The target is an SsgA family sporulation/cell division regulator from Catenulisporales, possibly a single domain of it.

Target sequence: MLATHEQPLKTHVVTSDTRMAGVPAVLRYRSDDPFAVRLAFLDVDPDGDPDGDPDGGADGEEGAADGTGAVTDAIEWVFARDLLTDGLHTPTGEGDVHVWPFGPSDLMIELRSGASTALVITPQAAVRMFLCHAYAIVPAGSEPRHLDLDRALARLVDHGQG

Starting minibinder sequence: RRFDGMSSDEIYEELREILNELQELSKEKIDDEEEREEAIAALAILQRDLRQLYKADPDTEEEFEDLMEKLEEALDEIPNR

Here is the predicted structure of the unmutated complex.
């Protein structure tokens, strides 16, 4: 059975050694992908005075082809749940995502894409809350029971067979 | 990249000087939100640079830990992040 959790995040993205920009984001967890977490940045138009956030208006479940009725494809970063957990305590990183504590109450998330990097500052409290919920859904050590092995095996059979 | 062409030792000395200045600023009461954000952005870049240096040269662990401790003190003294 699929269980999910989302945690809104206030992030600040460092744009230079003297400037930052506030960017709303969300952390997502799905029990059918138990080892991973997802971080998505919400595209905010600076032109206008935004009406408050629509309740459930971020319809990320529908995909990019939804046109005007849903949020456009936000870039989503997928990385290990344990990387985020370990990064709250000690610098941890693999490939494109590195996480480490930043001051007493913040967390740094470094994201690499080709030659570009982004430094993202977010409150530890929100990340801890998210992880508490994620581990309540799928406890540490129980992830293989929630992994969709049938889907993974079906992909291998389908890939090699008709 | 302002550290291009410098050795690890030279970069650590430069970062220490920058951090000393930022630490002095963070001890002052920063009333301007823009100045606070500038200090935080500078400390964030500095911390990333320190971590990259240590990853590239783990034999510098003692200098890395010393500067990281100073950096954490500076962040702790900026009251609203």
């Amino acid at each position: 059975m699929l269980a999910t959790h989302e945690q809104p995040l206030k992030t600040h993205v460092v744009t230079s050694d003297t400037r930052m920009a506030g960017v709303p984001a969300v952390l997502r967890y799905r029990s059918d992908d138990p080892f991973a977490v997802r971080l998505a940045f919400l595209d905010v138009d600076p032109d206008g005075d935004p009406d408050g956030d629509p309740d459930g208006g971020a319809d990320g479940e529908e995909g990019a082809a939804d046109g005007t009725g849903a949020v456009t494809d936000a870039i989503e970063w997928v990385f290990a749940r344990d990387l985020l957990t370990d990064g709250l305590h000690t610098p941890t990183g693999e490939g494109d995502v590195h996480v480490w504590p930043f001051g007493p109450s913040d967390l740094m998330i470094e994201l690499r894409s080709g030659a570009s990097t982004a430094l993202v500052i977010t409150p530890q409290a929100a990340v801890r809350m998210f992880l508490c919920h994620a581990y309540a859904i799928v406890p540490a050590g129980s992830e293989p029971r929630h992994l969709d092995l049938d889907r993974a095996l079906a992909r291998l059979v389908d890939h090699g067979q008709g | 990249r302002r550290f291009d062409g410098m050795s690890s030792d030279e970069i650590y000395e430069e970062l220490r000087e920058i951090l000393n200045e930022l630490q002095e600023l963070s001890k002052e009461k920063i009333d301007d939100e823009e100045e606070r954000e500038e200090a935080i952005a500078a400390l964030a870049i500095l911390q990333r640079d320190l971590r990259q240096l240590y990853k590239a040269d783990p034999d510098t662990e003692e200098e890395f830990e010393d500067l990281m401790e100073k950096l954490e003190e500076a962040l702790d003294e900026i009251p609203n992040r």

All structures and binding effects described here were computed, not measured.

The first candidate combined four binder mutations, A41E, R48G, R51I and L75F, and ranked far worse than the starting design. Originally, Ala41 of the binder's second helix lay against the target's Thr18 and Arg19. Arg48 and Arg51, further along that helix, both touched target Trp100, while Leu75 of the third helix met target Phe102 and Gly103. The variant could not be placed reliably on the target. Losing both arginine side chains around Trp100 may have hurt, but no mutation could be singled out.

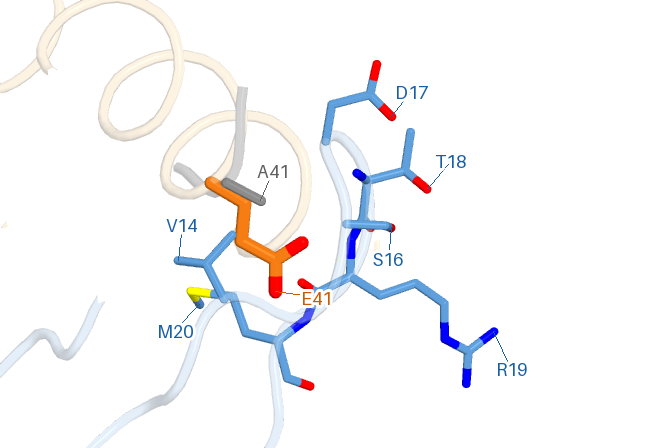
A41E overlaid on the earlier pose near target Thr18, Arg19 and Met20, with the old side chain gray, the new one orange and target residues blue. Here and below, any dashes link polar atoms that lie close in one sampled model; only those that persist from model to model count as bonds in the text.

R81P, at the binder's C-terminus, left the ranking essentially unchanged. Arg81 had formed a salt bridge with target Asp106, whereas proline made no lasting contact. Hydrogen bonds appeared elsewhere, from binder Asn80 to target Ser105 and between the backbones of binder Ala42 and target Asp17. Either these compensated or the salt bridge had contributed little. The starting design remained the current lead.

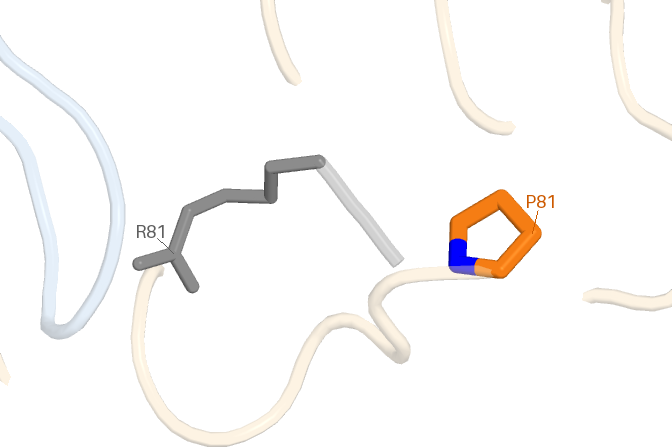
R81P, with the old binder overlaid on the new pose and no target residue close enough to draw.

A44D produced a large predicted loss and was discarded. Ala44, in the second helix, had rested on the ring of target Phe102, and the aspartate variant had no dependable pose. Burying a carboxylate strips away its water, and a hydrophobic surface offers no partner in return, which probably explains the result.

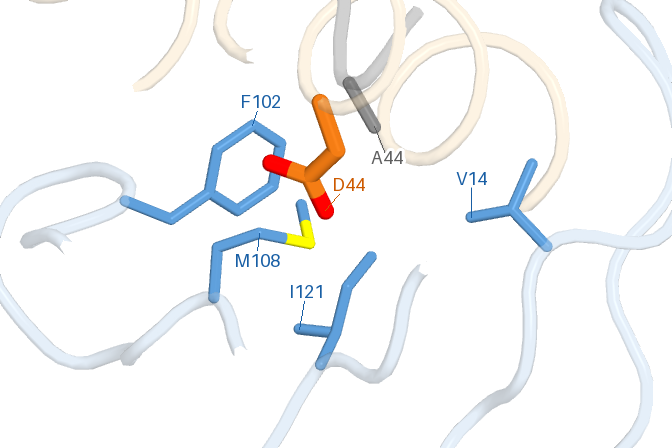
A44D overlaid on the earlier pose, with target Val14, Phe102, Met108 and Ile121.

With P79Y, the candidate ranked far higher. Pro79, at the end of the third helix, had made no persistent contact with the target. Tyrosine reached the target's Pro104 and Asp106, packing against both and hydrogen bonding to the aspartate. Aromatic rings sit well against proline, so this side chain plausibly supplied both a matching surface and a well-placed polar group. The backbone bond between binder Ala42 and target Asp17 also appeared, though it had accompanied R81P without benefit. This candidate became the current lead.

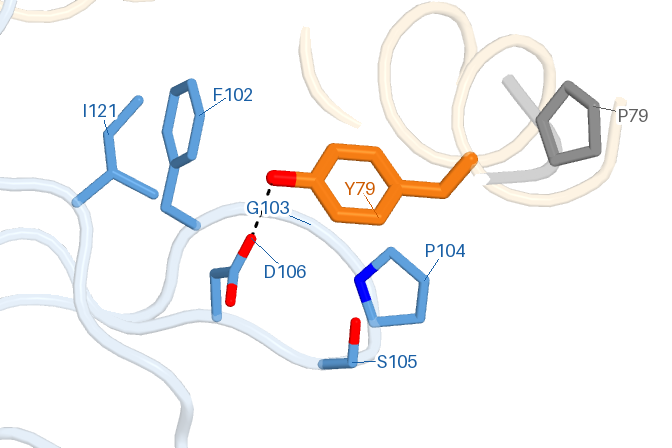
P79Y beside target Pro104, Ser105 and Asp106.

The next candidate carried E37P, E38D, A41R and R48Y, and was far inferior by the score. Binder positions 37 and 38 kept only glancing contact with target Met20 and Thr18, respectively. Arg41 hydrogen bonded to the backbone of target Thr18, while Tyr48 replaced the arginine's hydrogen bond to target Thr117 with packing. Binder Ala42 and Ile45 both lost touch with target Asp17. A helix-disrupting proline and extra bulk at 41 may have unseated this stretch, although the effects were not separated. The P79Y design stayed ahead.

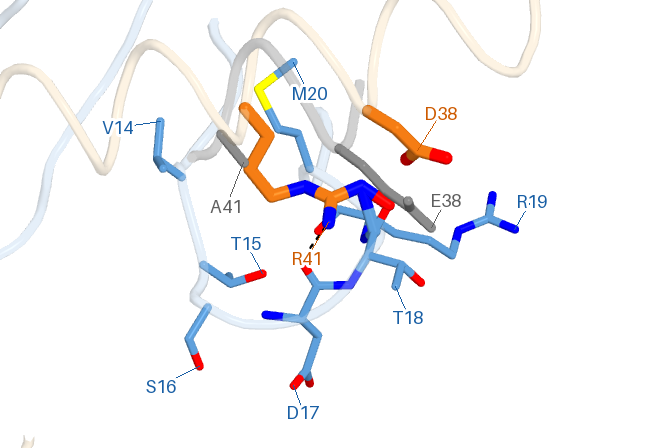
A41R and E38D near target Asp17, Thr18, Arg19 and Met20.

Y79W was predicted to weaken binding greatly, so tyrosine was retained. Tryptophan still packed on target Pro104 and Asp106, but its hydrogen bond went to Ser105 instead of Asp106. Binder Arg48 also gained contact with target Trp100. The comparison suggested that an aromatic ring alone was insufficient at 79, and that tyrosine's shape or its bond to the carboxylate mattered.

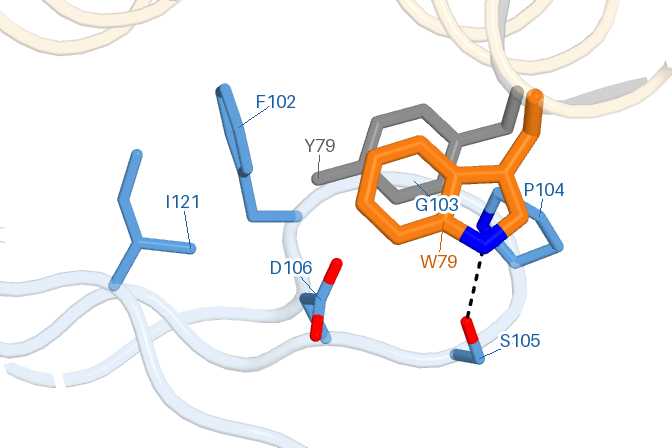
Y79W with target Pro104, Ser105 and Asp106.

Together, D4K, A42S, Q47S and R51H gave a predicted gain. Binder position 4, in a loop, stayed out of contact. Ser42 hydrogen bonded to the backbone of target Asp17, where alanine had used its own backbone. Ser47 preserved glutamine's hydrogen bond to target Trp100 and its contact with Phe102, while giving up the packing on Trp100. His51 covered target Pro91 and Trp100 as arginine had. Elsewhere, binder Arg48 regained Trp100 and Glu72 bonded to the backbone of target Gly103. Shorter side chains may have let the helices settle better, but the credit belonged to the set, and all four mutations joined Tyr79 in the current lead.

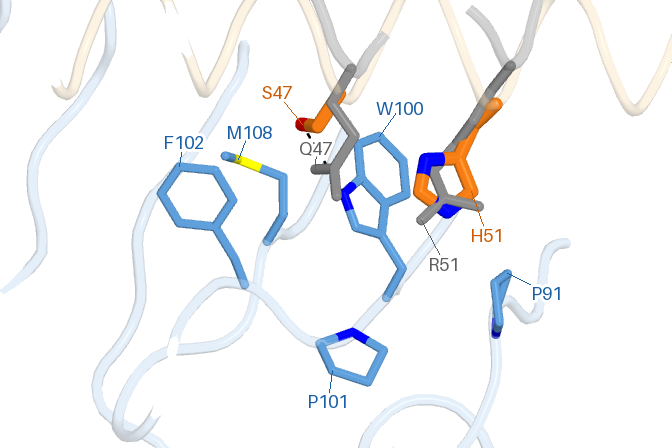
Q47S and R51H near target Pro91, Trp100 and Phe102.

A candidate with E37I, I40W, A44Y and R48Y ranked far lower and was dropped. In the current lead, binder Glu37 only grazed the target, but Ile40 touched target Met20 and Phe102, Ala44 touched Phe102, and Arg48 lay on Trp100 and Leu119. No convincing pose emerged for the variant. Three large rings on one helical face probably crowded a surface already occupied by the target's own aromatics.

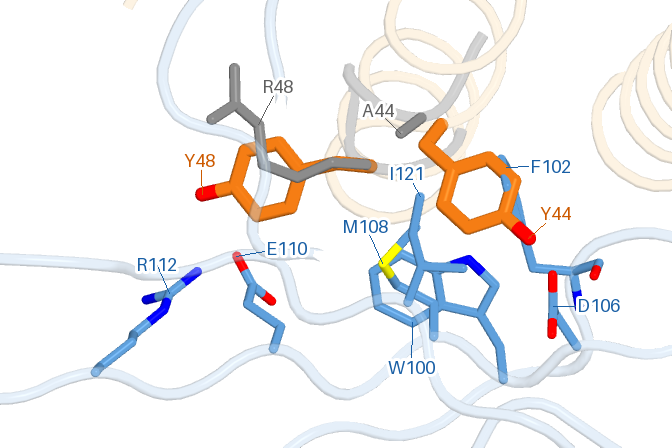
R48Y and A44Y overlaid on the earlier pose, with target Trp100, Phe102, Met108 and Glu110.

E38R, S47D, R48H and H51R jointly ranked level with the current lead, which was kept. Binder Arg38 still touched target Thr18, and Asp47 reproduced serine's hydrogen bond to Trp100 and contact with Phe102. His48 maintained the packing on target Trp100 and Leu119 and added a hydrogen bond to Glu110. Against this, Arg51 lacked histidine's contact with target Pro91, and binder Glu72 lost its bond to Gly103. These polar replacements appeared tolerable as a group, though gains and losses might have cancelled.

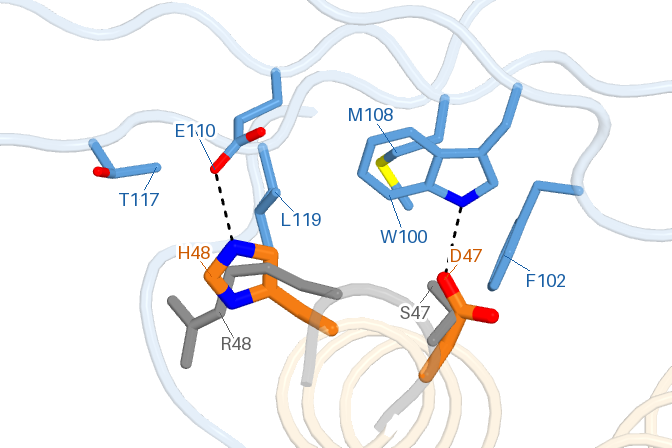
R48H and S47D with target Trp100, Phe102, Glu110 and Leu119.

D31E made no appreciable difference to the score and was not adopted. Neither residue at this binder loop position engaged the target consistently. Lengthening the side chain by one carbon preserved its charge and evidently brought nothing new within reach.

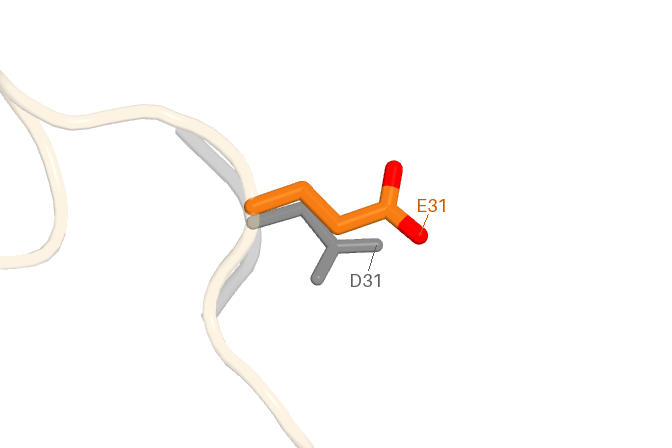
D31E, with no target residue near enough to be shown.

The combination of I40Y, S42K, E72Y and D76M ranked worse. Binder Tyr40 kept isoleucine's partners, added target Ile121 and hydrogen bonded to Asp106. On the third helix, Tyr72 and Met76 both packed against target Pro104. However, positions 42 and 72 lost their hydrogen bonds to the target backbone, and binder Tyr79 no longer packed on Pro104 or Asp106. The new side chains may have competed with Tyr79 for the same loop, displacing a useful interaction. The current lead was unchanged.

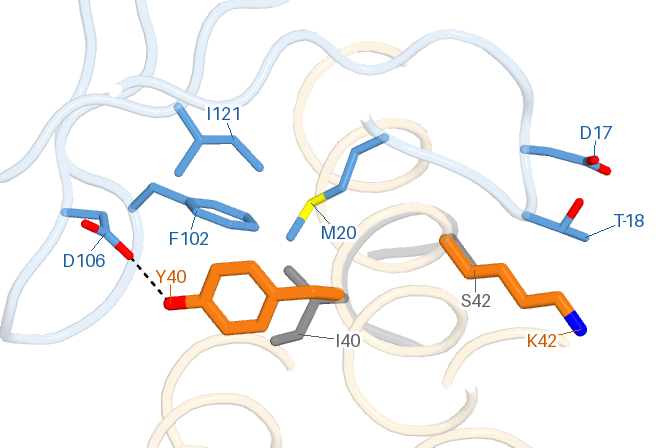
I40Y and S42K near target Asp17, Met20, Phe102, Asp106 and Ile121.

S47R alone was far inferior by the score and was rejected. Arginine packed on target Trp100 and Phe102 but lacked the hydrogen bond to Trp100 that glutamine, serine and aspartate had all made. Each of those has a side-chain oxygen able to accept a bond from the indole NH, whereas arginine's side chain is a donor. That mismatch, perhaps aggravated by its length, was a likely cause.

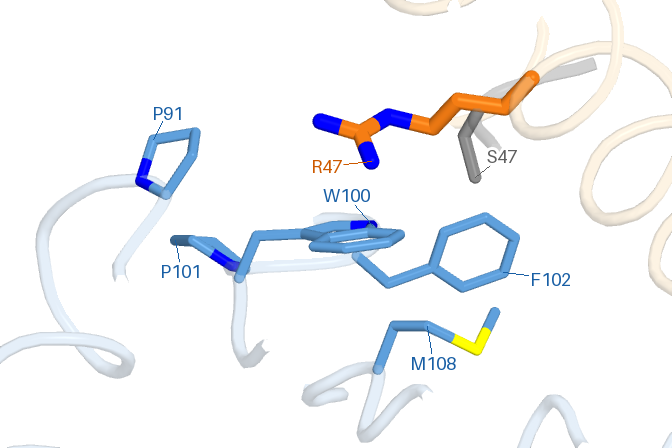
S47R beside target Trp100, Pro101 and Phe102.

Tested by itself, E38R brought neither a predicted gain nor a loss, and Glu38 stayed. Both binder side chains leaned on target Thr18. Since reversing the charge had so little effect, this contact probably relied on the aliphatic stretch that the two residues share.

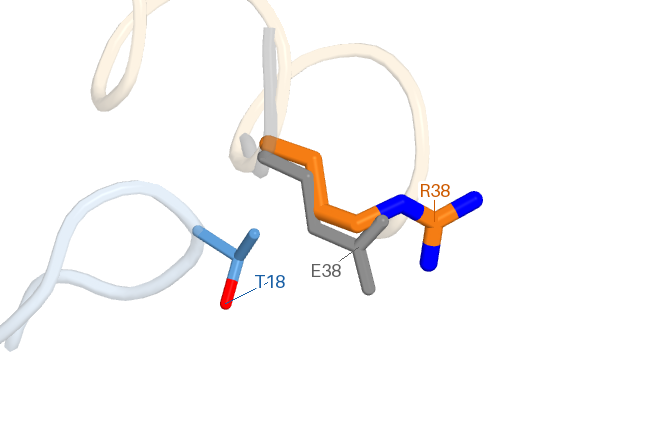
E38R next to target Thr18.

The I45V candidate ranked about the same as the current lead and did not replace it. Binder Ile45 had touched target Val14, while the smaller valine touched Asp17 instead. This part of the second helix seemed to accept either branched hydrophobic residue, with one contact traded for another.

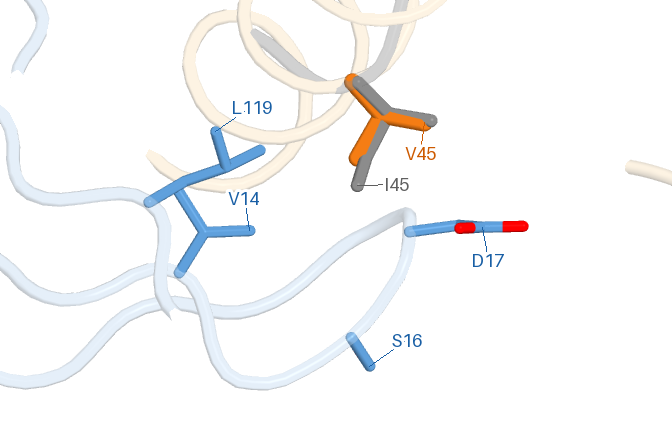
I45V among target Val14, Ser16, Asp17 and Leu119.

Introducing A44Y, R48W, H51F and E72L was predicted to weaken binding sharply, and none was kept. The first three put large rings where the binder had fitted against target Phe102 and Trp100, and the fourth replaced the glutamate that bonded to Gly103. The variant's position on the target was too uncertain to assign contacts. Crowding was again plausible, particularly since the earlier candidate containing A44Y had also lacked a reliable pose, but that mutation was never tested alone.

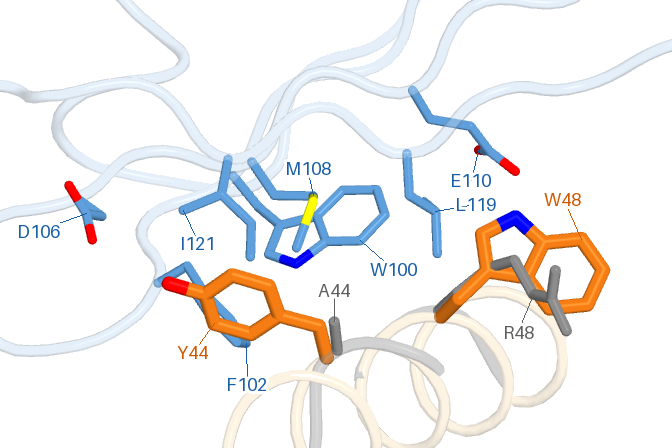
A44Y and R48W overlaid on the earlier pose, with target Trp100, Phe102, Glu110 and Leu119.

E37L, L43V, R48Y and L75K together ranked far below the current lead. Several contacts looked favorable: binder Leu37 met target Met20, Val43 met Phe102, Tyr48 added Glu110, and Lys75 formed a salt bridge with Asp106 and a hydrogen bond to the Phe102 backbone. Yet binder Ile40 left Phe102, Glu72 lost its bond to Gly103, and Tyr79 slipped off Pro104. As with the candidate containing I40Y, a new partner for Asp106 coincided with poorer Tyr79 packing, suggesting that the additions disturbed a better arrangement.

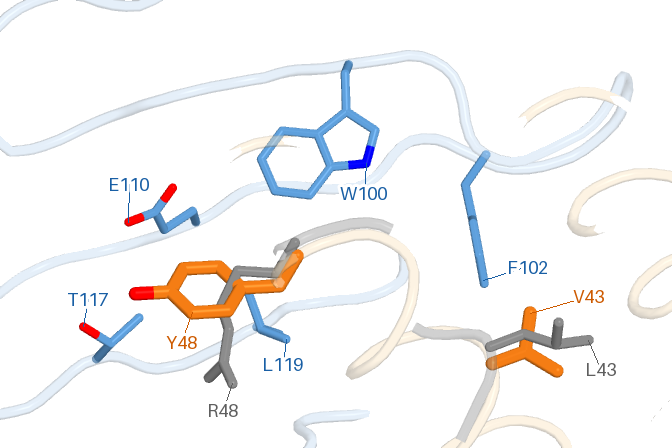
R48Y and L43V with target Trp100, Phe102, Glu110 and Leu119.

The best design overall carried D4K, A42S, Q47S, R51H and P79Y. It ranked far higher than the starting design, and its interface was predicted with confidence.

Final sequence: RRFKGMSSDEIYEELREILNELQELSKEKIDDEEEREEAIASLAILSRDLHQLYKADPDTEEEFEDLMEKLEEALDEIYNR

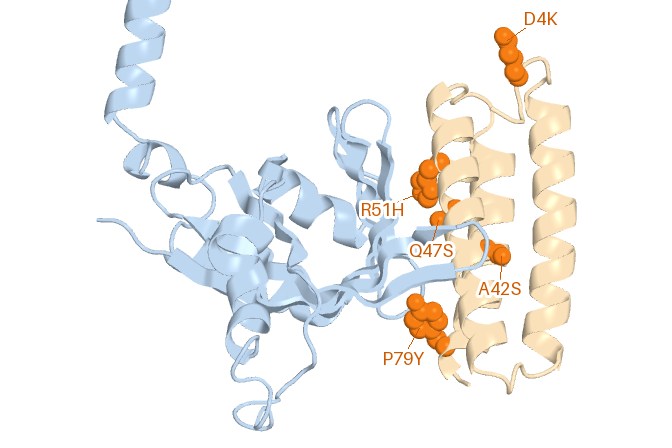
The final complex, with the target pale blue, the binder pale orange and side chains that differ from the start as orange spheres.

For this target, the predictions favored a binder that fitted closely around Trp100 and Phe102 and reached the loop leading to Asp106. Target Phe102 was served by hydrophobic Ile40 and Leu75 and by a small, uncharged Ala44. Target Trp100 was best met by a hydrogen-bond acceptor at binder position 47, such as serine, with arginine or histidine at 48 and 51. The clearest single preference was tyrosine at 79, lying on target Pro104 and bonding to Asp106. Binder Ala41, Ser42 and Ile45 covered the target's Val14 to Arg19 stretch, and Glu72 bonded to the Gly103 backbone, though only 45 was varied alone. Positions 31, 38, 45 and 81 tolerated the substitutions tried.

The predictions argued against aspartate at 44, arginine at 47 and tryptophan at 79. Less directly, they disfavored multiple bulky rings along the second helix, any large aromatic at 48, and new contacts made at the expense of Tyr79.